Student: What surface does this nanobody cover on its target, the sulfur carrier protein ThiS from Bacillaceae?

Tutor: Mostly strands and adjoining loops, including the C-terminal stretch, where nonpolar side chains lie beside charged ones. All structures and binding effects here are model predictions, and experiments might show something different.

Student: The target sequence is: MKSIQLNGKTIELPETVHCIQDLLELYKLENRIVVVEVNKEIIYKEQYTAQALSDRDTVEIVHFVGGG

The starting binder is: EVQLLESGGGEVQPGGSLRLSCAASGFTVSDYYMSWYRQAPGKQREWVSVIAPSGNTLYAESVKGRFTISRDNAKNTLYLQMSSLRAEDTAVYYCTSFELNDVGDLGEPDYWGQGTLVTVKP

In silico complex, binder last:
């Protein structure tokens, strides 16, 4: 069972969520303009499927409304 | 109270440069995601760039390589250095900040400046 910090709150990851792309889909953000940081490093869109989520990762997601 | 005050807008020829400034008060710019948005006449607001508290930056594809976001923490000021300006960069530019409390609050920036007009003459 994995738990991460997401925007400062601890959440438990569903078993179907393995990478950043999965996390974005969980929150309906996969088609939005976002900035994703994992452990204080920006993860770019081309890395979303390759960036695995580990227990106790710190993840920040900023969603930019507008322009789209 | 939070205030964001933009300056530095004006008219410029294509290919020219401008630096926008955003003086912040009521909070520390390095503690927040700080961003620039723009709105061209008759268009929706468009995200331009962000600087994270970590110092990491990201840019909209339309401005990547031409614009640079930065901050001066001693002056509590956000900057946008714009170069190689084009007619399509004409817009009102807004300084913004985000408070990231949880995923359910992801949305529009929490604070907006008044805007500064940038006009790139055709």
């Amino acid at each position: 069972m994995k738990s991460i910090q997401l925007n400062g709150k601890t959440i438990e990851l569903p078993e179907t969520v393995h990478c950043i792309q999965d996390l974005l889909e969980l929150y309906k953000l996969e088609n939005r303009i976002v900035v994703v940081e994992v452990n204080k490093e920006i993860i770019y869109k081309e890395q979303y499927t390759a960036q695995a989520l580990s227990d106790r990762d710190t993840v920040e997601i900023v969603h930019f409304v507008g322009g789209g | 109270e939070v205030q964001l005050l933009e300056s530095g807008g004006g008219e410029v020829q294509p290919g020219g440069s401008l630096r926008l400034s955003c003086a912040a008060s009521g909070f520390t710019v390095s503690d927040y995601y700080m961003s620039w948005y723009r709105q061209a006449p008759g268009k929706q607001r468009e995200w331009v760039s962000v600087i994270a508290p970590s110092g990491n930056t990201l840019y909209a594809e339309s401005v990547k390589g031409r614009f640079t976001i930065s901050r001066d923490n001693a002056k509590n000021t956000l900057y946008l250095q714009m170069s190689s300006l084009r007619a399509e960069d004409t817009a009102v530019y807004y300084c913004t900040s985000f408070e990231l409390n949880d995923v359910g609050d992801l949305g529009e920036p929490d604070y907006w400046g008044q805007g500064t007009l940038v006009t790139v003459k055709p």

Numbering runs sequentially along each chain, with no antibody scheme, and each trial alters the parent sequence, meaning the best binder so far. Can Asp102Tyr be regarded as beneficial for engaging the target?

Tutor: No, it is predicted to be detrimental. Asp102, in the binder's CDR3 loop, forms a salt bridge with target Lys9. The variant has no reliable placement on the target, but a neutral tyrosine cannot supply that charge pairing, which may explain the loss.

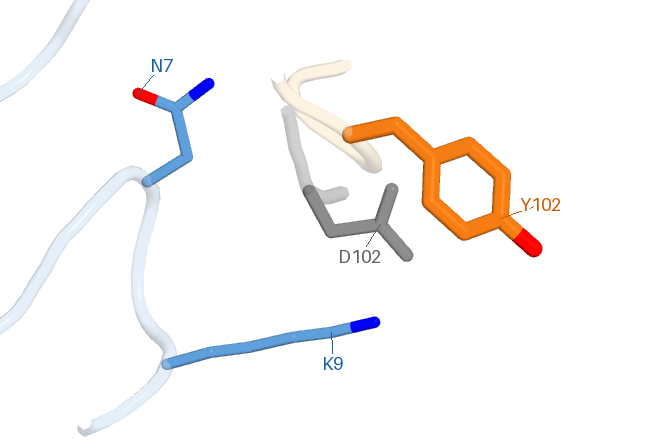
Binder Asp102Tyr is shown with the old side chain in gray, the new one in orange, and target Asn7 and Lys9 in blue. The close-ups each come from a single predicted structure, whose polar contacts are dashed; some don't hold up in repeat predictions, and the text doesn't count them.

Student: Is Leu58Asn likely to harm binding?

Tutor: Yes, it is expected to be harmful. Leu58 in CDR2 rests against target Val35 and Tyr44. Asparagine's contacts are uncertain; it is similar in size but polar, and probably suits this greasy patch less well.

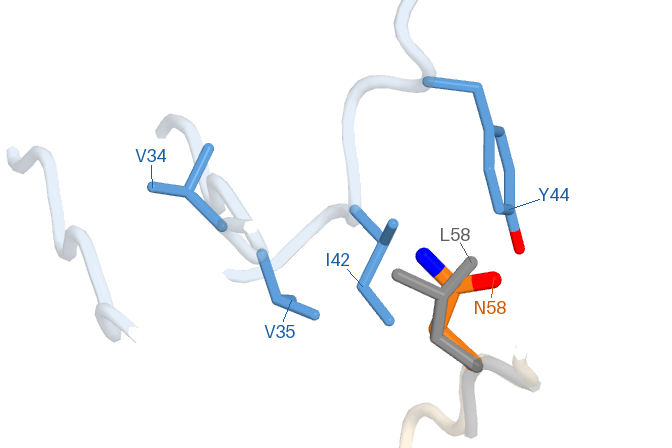
Leu58Asn is shown with target Val34, Val35, Ile42 and Tyr44.

Student: Is the binder worse than the parent sequence after Val103Ala?

Tutor: Yes, it is predicted to bind worse. Val103 in CDR3 nestles among target Leu6, Asn7 and Tyr27. No dependable complex emerges for alanine, but removing two methyl groups plausibly leaves that space underfilled.

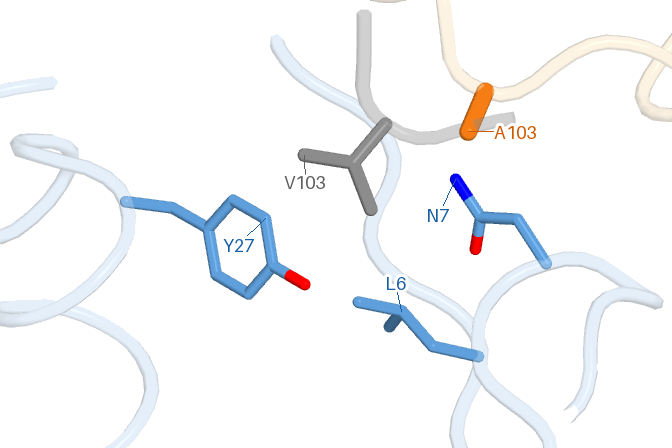
Val103Ala appears beside target Leu6, Asn7 and Tyr27.

Student: Does Tyr33Arg strengthen the binder's hold?

Tutor: No, predicted binding gets weaker. Tyr33 in CDR1 hydrogen-bonds to target Glu37 and Glu60 while leaning on Val62. Arginine might seem a natural partner for the glutamates, but its position is unresolved, and charge apparently cannot replace a ring bearing a hydroxyl.

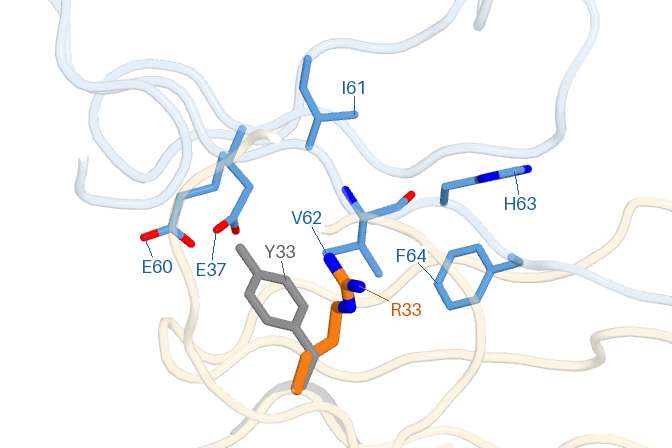
Tyr33Arg is laid onto the parent's pose, near target Glu37, Glu60 and Val62.

Student: Can Tyr33Gln, at the same position, be considered beneficial?

Tutor: No, it is computed to be detrimental. Glutamine can form hydrogen bonds, but lacks the ring that tyrosine offers target Val62. Neither replacement gives a trustworthy structure, so it remains an inference that this site needs packing and hydrogen bonding together.

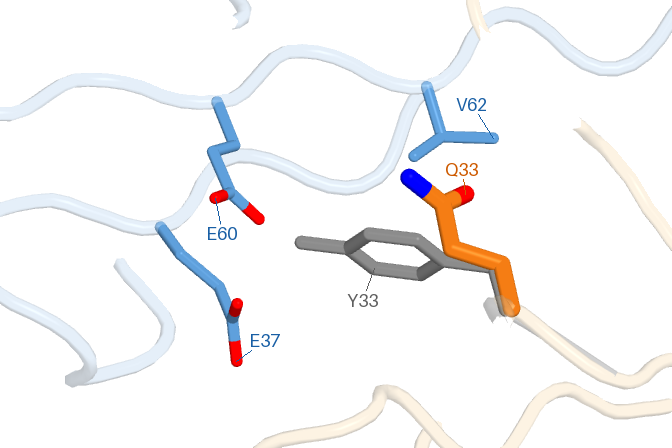
Tyr33Gln is overlaid on the parent's pose, with target Glu37, Glu60 and Val62.

Student: Is Ser35Arg likely to be harmful?

Tutor: Yes, the prediction is that it harms binding. Ser35 in CDR1 only grazes target Phe64. Where arginine would settle is unclear, but a long, charged side chain may be hard to accommodate beside that nonpolar ring.

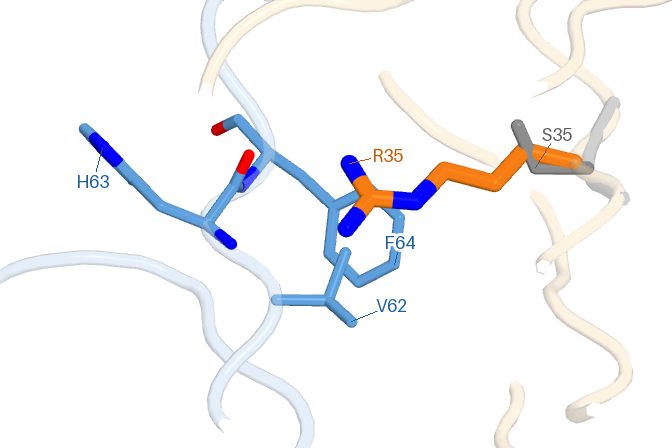
Ser35Arg is superimposed on the parent's pose, beside target Val62, His63 and Phe64.

Student: Does Leu100Tyr make a worse binder than the parent sequence?

Tutor: Yes, modelled binding is worse. Leu100 in CDR3 makes a nonpolar contact with target Val62. The larger, more rigid tyrosine may fit less comfortably, although the variant's structure is too uncertain to show a clash.

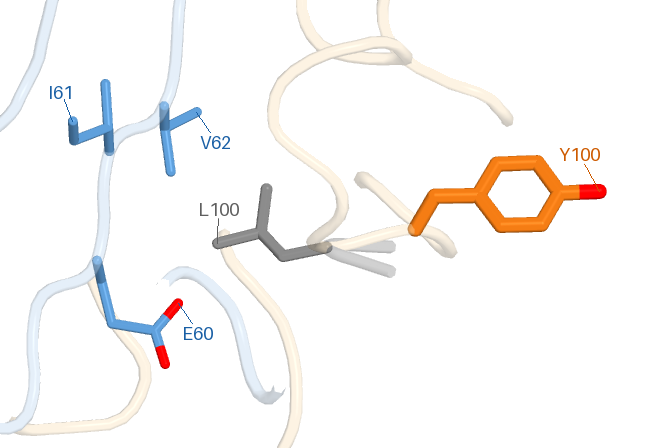
Leu100Tyr is drawn with target Glu60, Ile61 and Val62.

Student: Does Ala52Tyr tighten the hold on the target?

Tutor: No, binding is predicted to weaken. Ala52 in CDR2 lies just within reach of target Glu37. The variant cannot be placed reliably, and an aromatic ring may simply need more room than is available.

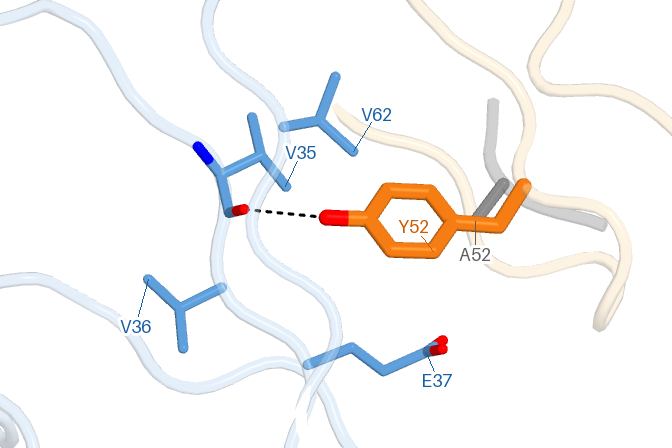
Ala52Tyr is shown among target Val35, Val36, Glu37 and Val62.

Student: Can Asp102Arg be regarded as helpful for engagement?

Tutor: No, its predicted effect is detrimental. It reverses the charge of the CDR3 residue that pairs with target Lys9. Repulsion between two positive groups is a reasonable explanation, though the new contacts are unknown.

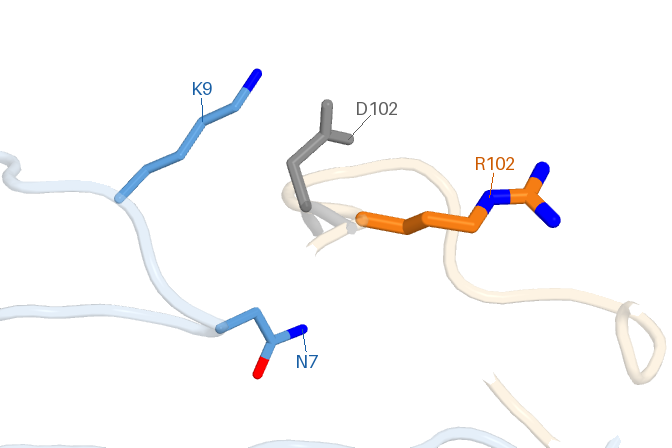
Asp102Arg appears with target Asn7 and Lys9.

Student: Is Gly107Thr likely to hurt binding?

Tutor: No, it is expected to be neutral. Gly107 in CDR3 only brushes target His63 and Val65, so there may be little to lose. The variant's bound arrangement is uncertain, leaving that explanation tentative, and glycine stays.

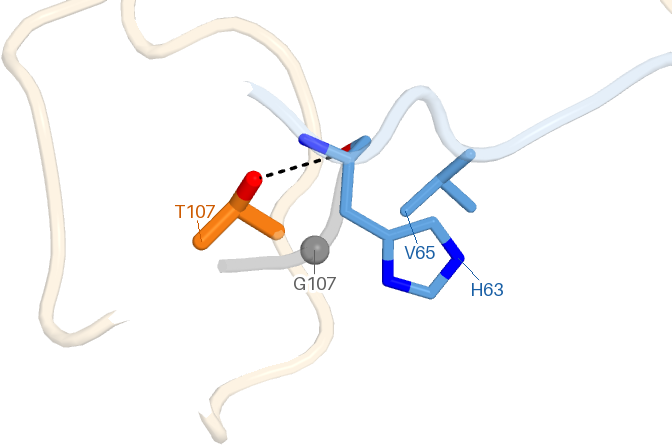
Gly107Thr is drawn beside target His63 and Val65.

Student: Is the binder worse than the parent sequence after Glu108Arg?

Tutor: No, it is predicted to bind about the same. Glu108 in CDR3 lies against target Val65, whereas arginine finds no lasting partner. Binder Tyr33 also loses its hydrogen bond to target Glu37, and binder Leu100 its contact with target Val62. Those particular contacts seem dispensable, but with no gain, the substitution is not kept.

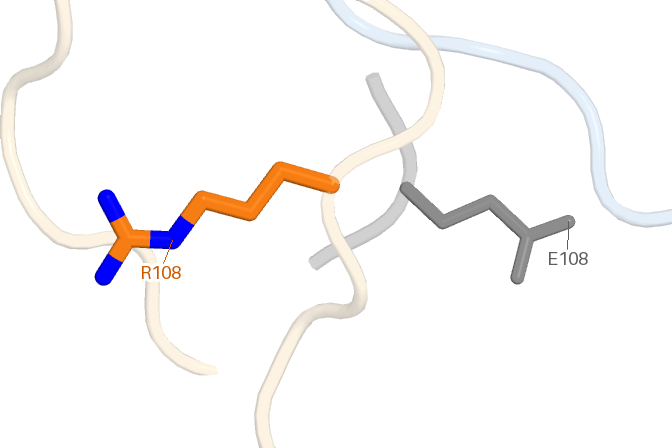
Glu108Arg is shown with the old binder laid onto the new pose and no target residue close enough to draw.

Student: Does Asp102Ser strengthen binding?

Tutor: No, computed binding gets weaker. Serine is small and polar, yet cannot form aspartate's salt bridge to target Lys9, and its own contacts are unresolved. Since aromatic, positive and small replacements all fare worse, the missing negative charge is the simplest shared explanation.

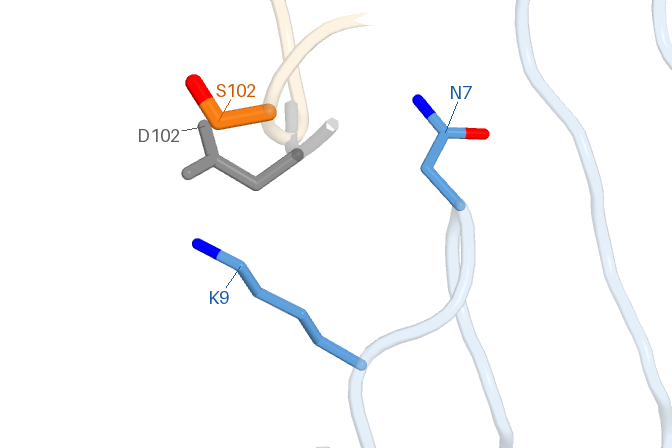
Asp102Ser is shown near target Asn7 and Lys9.

Student: Can Asn101Arg be regarded as beneficial?

Tutor: Yes, it is predicted to be beneficial, and it enters the parent sequence. Asn101 in CDR3 hardly meets target Asn7, while Arg101 makes a backbone hydrogen bond to it. Binder Val103 also gains contact with target Ile61, although binder Tyr33 loses its bond to target Glu37 and binder Leu100 leaves target Val62. Because arginine forms no salt bridge with the target, the benefit may come from how the loop settles.

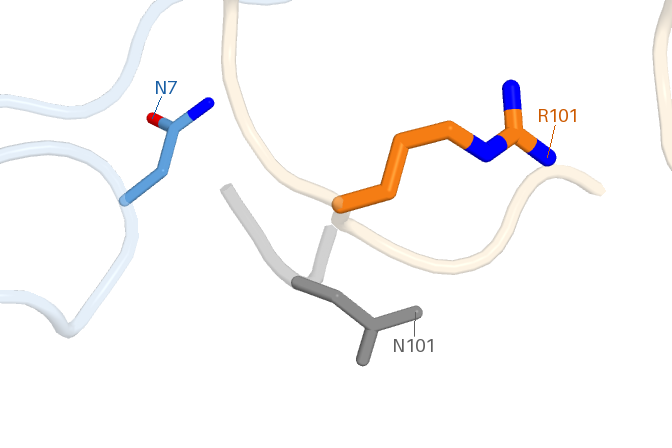
Asn101Arg is drawn next to target Asn7.

Student: With Arg101 in place, is Ala52Thr likely to be harmful?

Tutor: No, it is expected to help binding, and it is carried forward. Where alanine scarcely reaches target Glu37, threonine presses against it and forms a hydrogen bond. Binder Tyr33 also gains contact with target Val35. A small side chain with a hydroxyl seems to suit this CDR2 site, reaching the carboxylate without tyrosine's bulk.

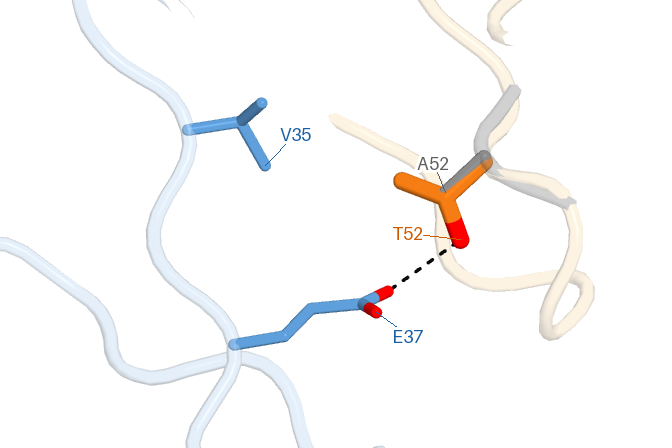
Ala52Thr appears with target Val35 and Glu37.

Student: Does Ser54Arg leave the binder worse than this updated parent sequence?

Tutor: No, it is predicted to bind better, so the substitution is kept. Ser54 in CDR2 hydrogen-bonds to target Glu37. Arginine forms salt bridges with target Glu37 and Glu60 and lies along Lys40; its length and spread-out positive charge probably let it serve both acids. Elsewhere, binder Asp102 adds packing against target Lys9.

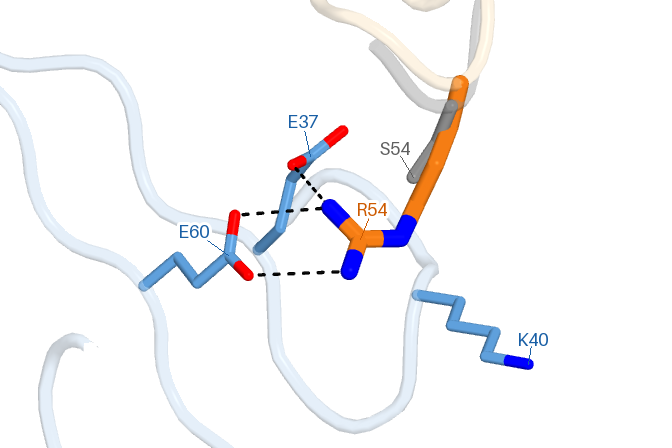
Ser54Arg is shown with target Glu37, Lys40 and Glu60.

Student: Does Thr52Arg strengthen the hold on that acidic patch?

Tutor: No, predicted binding gets far weaker, and Thr52 stays. The substitution removes the threonine that touches and hydrogen-bonds to target Glu37, and no credible bound arrangement emerges. Taken with the tyrosine trial, this suggests that binder position 52 has little room, even for a complementary charge.

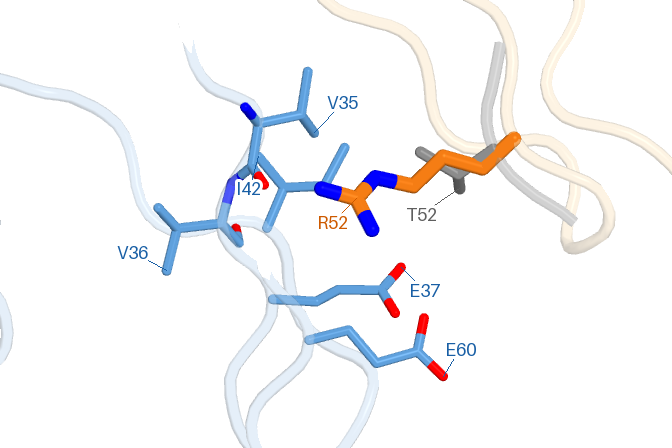
Thr52Arg is drawn among target Val35, Val36, Glu37, Ile42 and Glu60.

Student: Can Phe98Ile be considered beneficial for engagement?

Tutor: Yes, it is computed to be beneficial, and it joins the parent sequence. Both side chains at this CDR3 position rest on target Val62, and binder Val50 now also meets target Val35. The smaller, branched isoleucine may let the surfaces fit more closely, though the contacts alone do not establish why.

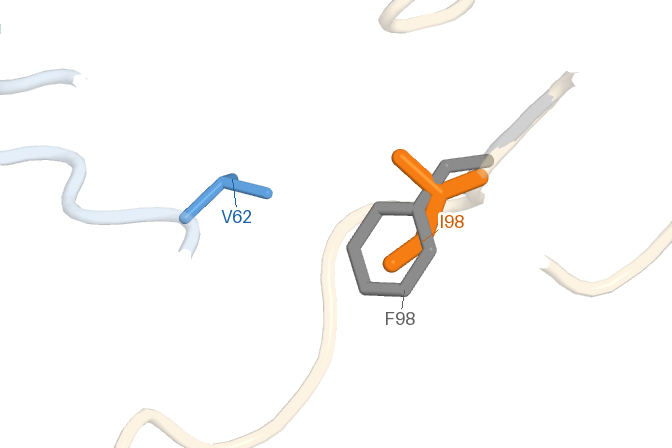
Phe98Ile appears beside target Val62.

Student: Which design ranks best overall?

Tutor: The one combining Ala52Thr, Ser54Arg, Phe98Ile and Asn101Arg. It is predicted to bind far better than the starting binder, and its interface is modelled with confidence.

Its sequence is: EVQLLESGGGEVQPGGSLRLSCAASGFTVSDYYMSWYRQAPGKQREWVSVITPRGNTLYAESVKGRFTISRDNAKNTLYLQMSSLRAEDTAVYYCTSIELRDVGDLGEPDYWGQGTLVTVKP

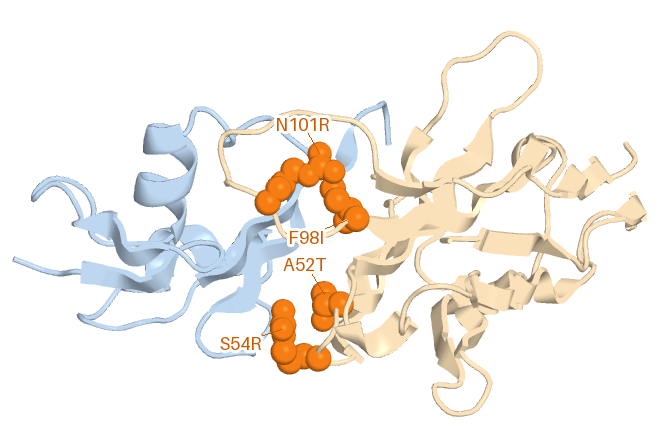
The whole final complex shows the target in pale blue, the binder in pale orange, and the side chains that differ from the start as orange spheres.

Student: What does this target want from a binder, then?

Tutor: Around target Glu37 and Glu60, the predictions favor hydrogen-bond donors and positive charge, sized to their sites: tyrosine at binder position 33, a compact threonine at 52 and a long arginine at 54. Opposite target Lys9, they favor the negative charge of binder Asp102, with neighbouring Arg101 making a backbone bond to target Asn7.

For nonpolar packing, they favor branched aliphatic side chains: binder Leu58 against target Val35, Ile42 and Tyr44, binder Ile98 against target Val62, and binder Val103 against target Leu6, Tyr27 and Ile61. Binder Trp47 and Val50 also cover target Phe64, though no trial tests them.

The predictions argue against bulky residues at binder position 52, arginine at 35, tyrosine at 100, trading Tyr33 for arginine or glutamine, making Leu58 polar, shrinking Val103, or removing the charge of Asp102. Near the target's acidic patch, arginine is favored at binder position 54 but not at 33 or 52, so complementary charge appears to help only where the side chain also fits.